Interviewer: The target is a tRNA(adenine(34)) deaminase from the Bacteroidota/Chlorobiota group: MNEHSIFMRRCMELAEIARQRGDSPVGSVLVLDGQIIAEGIEGGKTHRDITYHAEIEAIRQATEKLSSQDLSACTMYTTHEPCIMCSYVIRHTRISSVVMAITTGDIGGSSSAYPLLKDITIKKWGPPPELIELTS

The starting design is a 77-residue minibinder: GLSPAERRRYRARAERAAERAFRAGDRARLRRIFREAERVFREPRSDEAGLFLKIAMLIGDEALEIRVYKRYYHQYR

Co-folded model of the target and the binder:
């Protein structure tokens, strides 16, 4: 089992916690130097807060833990393709890689008409992250 | 179809059987439990999708885990 599989399995465990709470089953982790430094569990329905996405919660944890908004050394693993909102935050924190299990299409940040994760025109964001969709 | 009570009972039995098979190292039994659960729950609800994912994780087959996730968790976002 490679390292991508280990971290994605953790995301699925976090997603199951969300499902058991009645939230969408989405989980995310941030990895720095081969170690999970932050974990996010979807909580939008539980908290009545549409911004309470797993990706956002993982980023909040990471920025607090590192005392920095620069996450350029980090890889995000997430069960679902980041939406437009999460994609903005991923770009603004400069996360260098995003590994996902499912693409979402409609408002996904890489597979939709709004591909913020691939944008090269906003200079302050720097280069786009590497995007990896895990296949079965 | 199955009643809510029948669904809960089957899930509990399947989960216990899967845990026993896992402790015994019986991967073939785990795969049989998985296939039976999919036949019983042809239109799975959230809890049945959770059961499928748990059994796939006990089997330890990454391809199966991802396939279950893509097939039954696709609509959530």
């Amino acid at each position: 089992m490679n390292e991508h599989s280990i971290f994605m399995r953790r995301c699925m465990e976090l997603a199951e916690i969300a499902r058991q709470r009645g939230d969408s089953p989405v989980g995310s982790v941030l990895v720095l130097d081969g170690q999970i430094i932050a974990e996010g569990i979807e909580g939008g329905k539980t908290h009545r807060d549409i911004t309470y996405h797993a990706e956002i919660e993982a980023i909040r944890q990471a920025t607090e833990k590192l005392s920095s908004q620069d996450l350029s050394a980090c890889t995000m693993y997430t069960t679902h393709e980041p939406c437009i909102m999460c994609s903005y935050v991923i770009r603004h924190t400069r996360i260098s890689s995003v590994v996902m299990a499912i693409t979402t299409g409609d408002i996904g940040g890489s597979s939709s008409a709004y591909p913020l994760l691939k944008d090269i025109t906003i200079k302050k964001w720097g280069p786009p992250p590497e995007l990896i969709e895990l296949t079965s | 179809g199955l009643s809510p009570a029948e669904r809960r009972r089957y899930r509990a039995r399947a989960e216990r059987a899967a845990e026993r098979a896992f402790r015994a190292g019986d991967r073939a039994r785990l795969r049989r439990i998985f296939r039976e659960a999919e036949r019983v729950f042809r239109e799975p609800r959230s809890d049945e999708a959770g059961l499928f994912l748990k059994i796939a994780m006990l089997i330890g087959d990454e391809a199966l885990e991802i396939r279950v996730y893509k097939r039954y968790y696709h609509q959530y976002r």

How does it sit?

Designer: Its third and fourth helices and its tail face the target. Binder Leu53, Met57 and Tyr69 gather around target Met12, while binder Asp47, Glu65 and Lys70 form salt bridges with target Arg19, Arg9 and Glu133, respectively. These structures, and every binding verdict drawn from them, are computed rather than measured.

Interviewer: Would E62H/K70M tighten or loosen the grip on the target?

Designer: Loosen it greatly, the prediction says. Binder Glu62 hydrogen-bonds to target Ser5, and binder Lys70 holds target Glu133 and the Leu134 backbone. Methionine cannot replace lysine's charged amine, but the variant has no reliable placement, and neither substitution can be blamed alone.

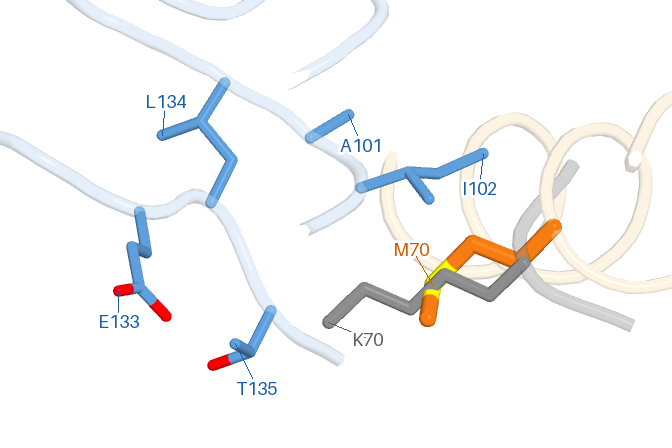
K70M, with the old side chain gray, the new one orange, and target residues including Glu133 and Leu134 blue. Dashes in these pictures mark polar contacts in a single prediction; the discussion ignores those that don't recur across predictions.

Interviewer: Is Y69F harmful or helpful to the complex?

Designer: Very helpful in the model, so this becomes the template, the design that later substitutions build on. The ring loses its hydrogen bond to the target's Pro25 backbone, keeps target Met12, Thr79, His80 and Ile102, and adds Ala15. Binder Met57 also gains target Glu13. This largely nonpolar pocket probably prefers a ring with no hydroxyl to bury.

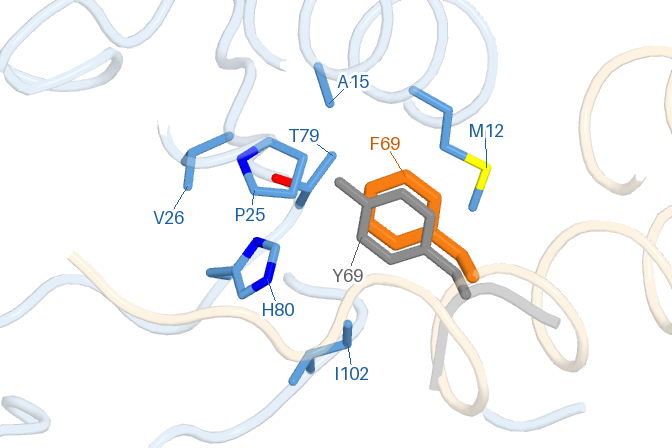
Y69F among target Met12, Ala15, Pro25, His80 and Ile102.

Interviewer: Is complex formation favoured or disfavoured by D47S?

Designer: Neither; predicted formation is about the same, and the template keeps Asp47. Serine only grazes target Arg19 where aspartate forms a salt bridge, so that bridge alone seems to add little.

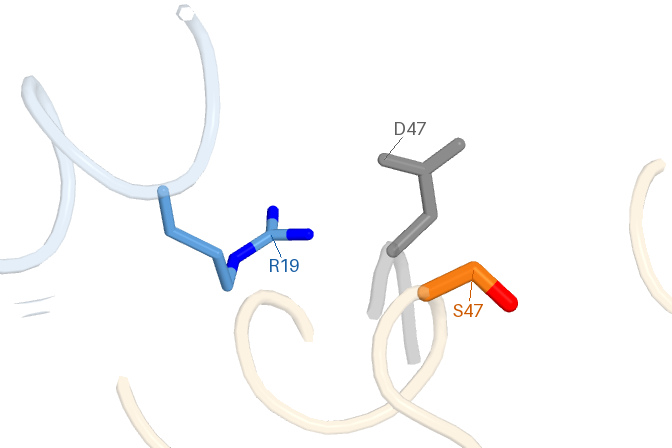
D47S beside target Arg19.

Interviewer: What's the binding verdict on M57A/Y73H?

Designer: Unfavourable: much weaker predicted binding. Binder Met57 lies against target Arg9, Met12 and Glu13, whereas alanine just brushes Arg9. Binder Ser46 and Asp47 also release target Arg19. Histidine preserves the contacts of binder Tyr73, which points toward the lost methionine bulk, though this step doesn't isolate it.

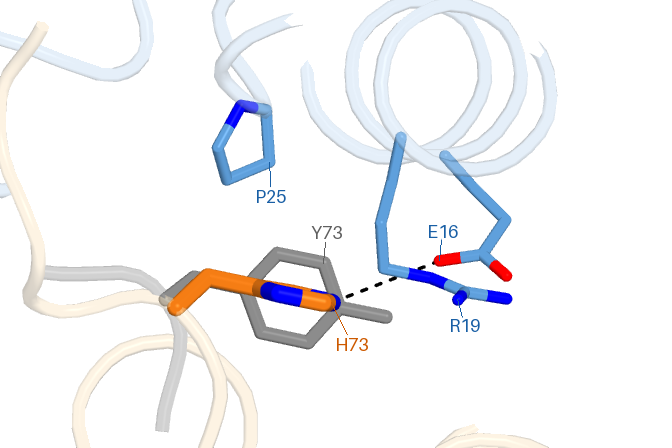
Y73H with target Glu16, Arg19 and Pro25.

Interviewer: Is E62D/Y73F likely to make the binder stickier?

Designer: Yes, it is predicted to be stickier, and both substitutions enter the template. Binder Asp62 keeps the hydrogen bond to target Ser5 and adds contact with Met1. Binder Phe73 gives up a hydrogen bond to target Glu16 but still rests on Arg19 and Pro25, its backbone bonded to target His80. Binder Lys70 gains target Ile102. Either substitution could be responsible.

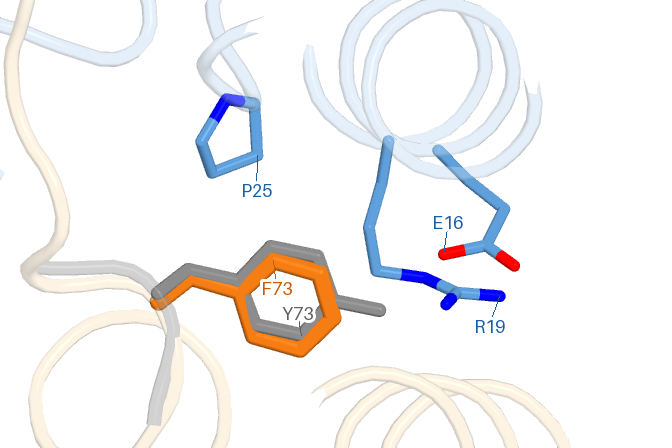
Y73F with target Glu16, Arg19 and Pro25.

Interviewer: In the computational model, does I66L tighten or loosen the complex?

Designer: It tightens the complex and joins the template. Leucine keeps isoleucine's contacts with target Leu134 and Ser136 and adds Thr135. Branching farther from the backbone may fit this stretch better, even though binder Leu53 eases off target Met12 and binder Arg67 leaves target Ser136.

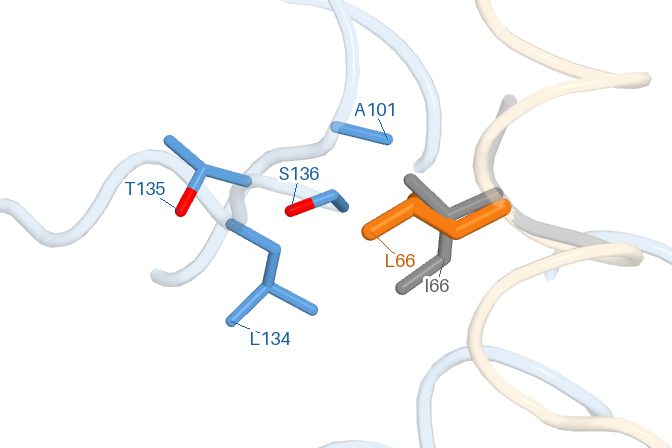
I66L beside target Leu134, Thr135 and Ser136.

Interviewer: Would L53Q tighten or loosen the grip?

Designer: Loosen it, by prediction. Binder Leu53 lightly touches target Met12 and Glu16; glutamine skims only Met12, and binder Asp47 loses its bridge to target Arg19. A polar amide may be a poorer neighbour for methionine.

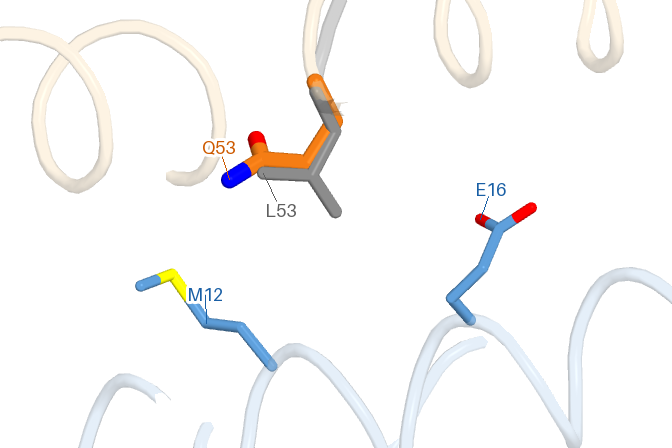
L53Q near target Met12 and Glu16.

Interviewer: Is I33L/M57S harmful or helpful?

Designer: Harmful, as modelled. Binder position 33 makes no lasting target contact either way. Serine at binder 57 gives up target Met12 and Glu13 and scarcely reaches Arg9, while binder Leu66 slips off target Ser136. Shortening the methionine is again the suspect, though again it comes paired.

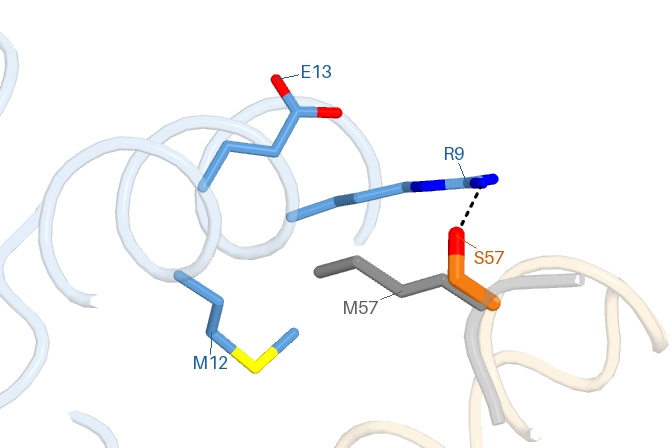
M57S with target Arg9, Met12 and Glu13.

Interviewer: Is complex formation favoured or disfavoured by A12R/E15A?

Designer: Neither; computed formation is essentially unaffected, so the template stands. Both positions are on the binder's first helix and don't consistently meet the target, before or after.

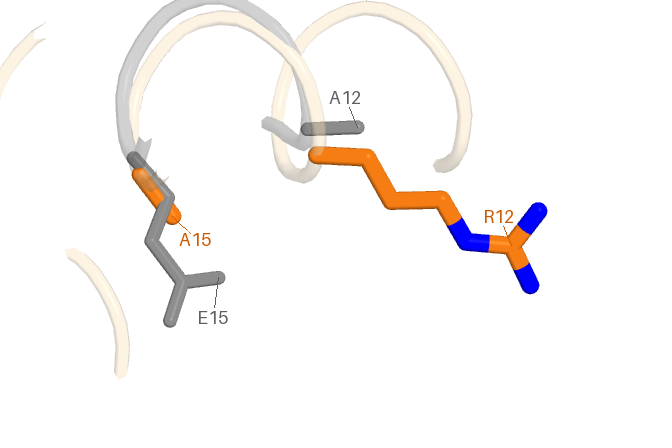
A12R/E15A, with no target residue close enough to draw.

Interviewer: What's the binding verdict on R77D?

Designer: Indifferent: no real predicted change. Arg77, at the binder's tip, contacts target Val26 and His53 and forms salt bridges with Glu42 and Glu55. Aspartate sustains none of that, so the contacts don't explain the result. Perhaps a mobile chain end contributes less than it appears to. The template keeps arginine.

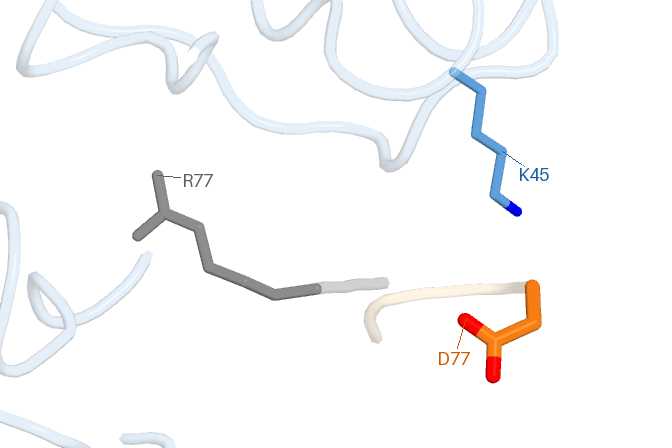
R77D near target Lys45, with the old binder laid onto the new pose.

Interviewer: Is F34L likely to make the binder stickier?

Designer: No, binding is expected to stay about the same, and it isn't kept. At this position on the binder's second helix, neither side chain steadily engages the target.

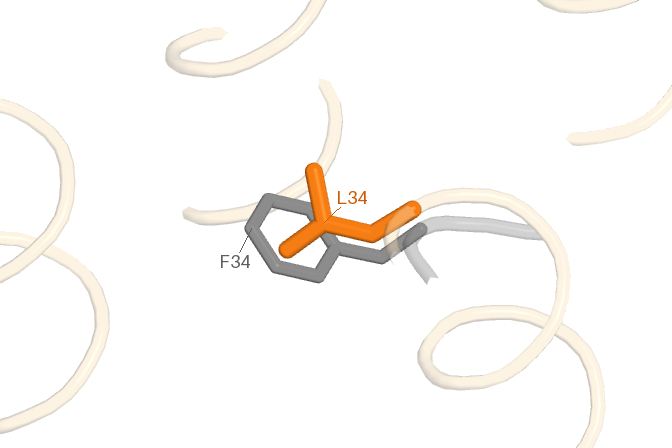
F34L, with no target residue near enough to show.

Interviewer: In the model, does L53I/R77F tighten or loosen the complex?

Designer: It loosens the complex sharply. Binder Ile53 loses leucine's light touch on target Met12 and Glu16, binder Phe77 trades arginine's partners for target Thr104, and binder Asp47 loses its salt bridge. Since aspartate is tolerated at 77, losing arginine is an unlikely explanation by itself. Isoleucine may suit the helix poorly, or phenylalanine may redirect the tail.

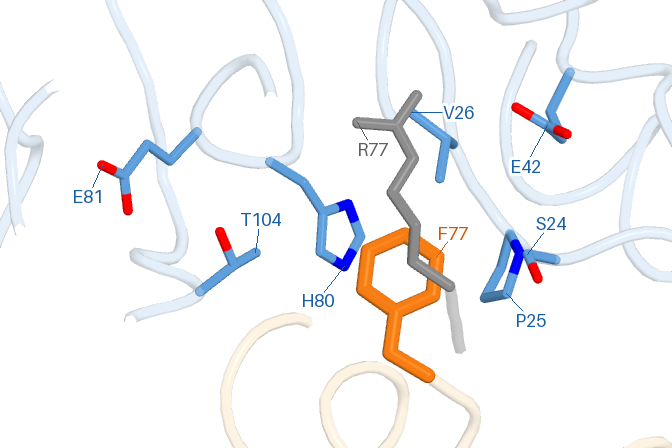
R77F with target residues including Val26, Glu42 and Thr104.

Interviewer: Would D62M tighten or loosen the grip?

Designer: Neither, the prediction suggests, so the template retains Asp62. Methionine still contacts target Met1 and Ser5, and lies along target Arg9 where aspartate forms a salt bridge. Packing may make up for the lost charge pair.

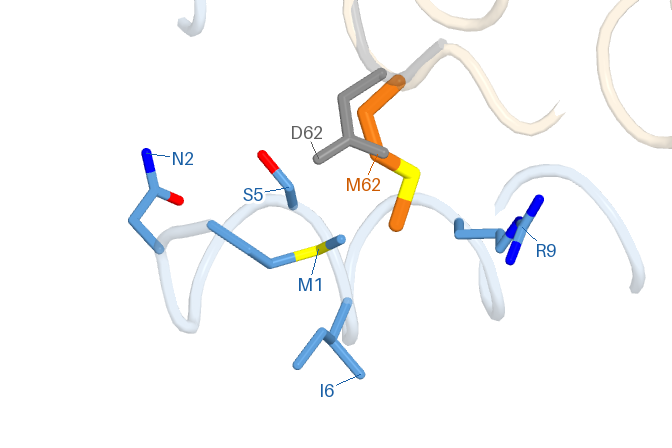
D62M beside target Met1, Ser5 and Arg9.

Interviewer: Is A12R/L53Q harmful or helpful?

Designer: Harmful, in the prediction. Binder Arg12 finds no stable partner on the target, and binder Gln53 again keeps only a faint touch on target Met12. This matches L53Q alone, so glutamine is the likely cause.

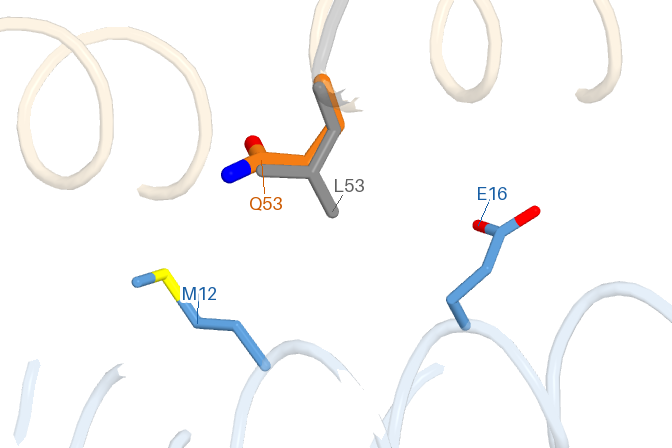
L53Q alongside target Met12 and Glu16.

Interviewer: Is complex formation favoured or disfavoured by G50N?

Designer: Strongly disfavoured, as computed. Binder Gly50 sits just within reach of target Glu16 and Arg19. Asparagine presses against both and hydrogen-bonds to Glu16, but target Arg19 loses its links to binder Asp47 and the Ser46 backbone, and binder Lys70 leaves target Ile102. The added side chain probably wedges apart surfaces that glycine lets approach.

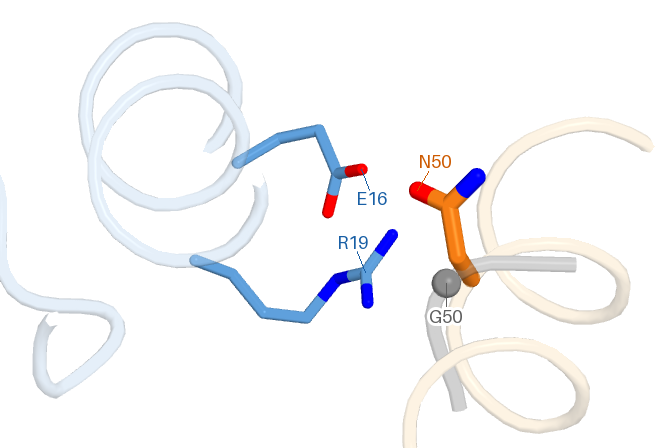
G50N with target Glu16 and Arg19.

Interviewer: What's the binding verdict on L66A?

Designer: Unfavourable: far weaker modelled binding. Leucine covers target Leu134, Thr135 and Ser136, whereas alanine merely brushes target Met12 and Ser136. Binder Lys70 loses its hydrogen bonds to the target backbone at Ala101 and Leu134, and binder Asp47 loses its bridge. Leucine's bulk seems to steady the surrounding polar contacts.

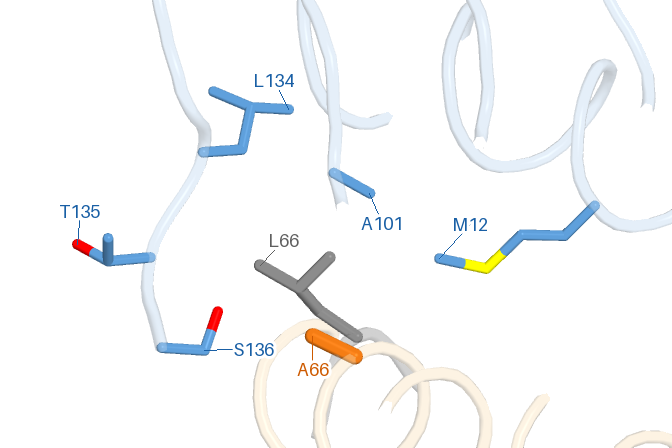
L66A with target Met12, Ala101, Leu134, Thr135 and Ser136.

Interviewer: Which design comes out best?

Designer: The one carrying E62D/I66L/Y69F/Y73F. It has a confidently modelled interface and is predicted to bind far better than the start: GLSPAERRRYRARAERAAERAFRAGDRARLRRIFREAERVFREPRSDEAGLFLKIAMLIGDDALELRVFKRYFHQYR

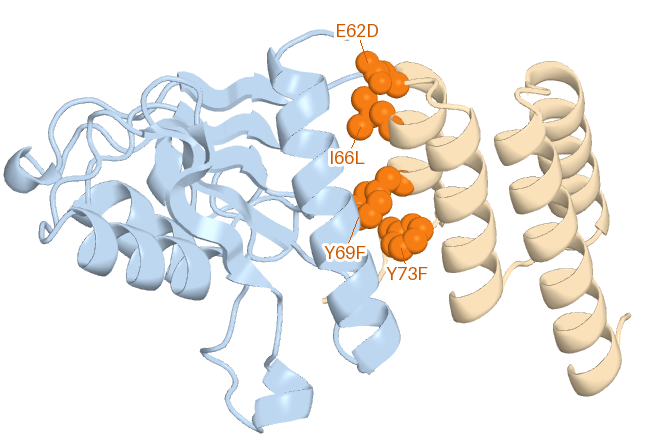
The whole final complex, target pale blue and binder pale orange, with side chains that differ from the start as orange spheres.

Interviewer: So what does this target want from a binder?

Designer: The predictions favour well-fitted nonpolar side chains on the binder's fourth helix: phenylalanine at 69, in the pocket around target Met12 and Ile102, and leucine at 66, against target Leu134 to Ser136. Binder Asp62 and Phe73 are favoured as a pair, though 62 also accepts methionine. On the third helix, the predictions favour tiny Gly50, nonpolar Leu53 and probably the long Met57. Binder Lys70 looks worth keeping, but like Met57 it is never changed alone.

They disfavour shrinking binder position 66, crowding position 50, or placing a polar amide at 53. The salt bridges from binder 47, 62 and 77 each appear dispensable, so a close fit seems to matter more here than any one of those charge pairs.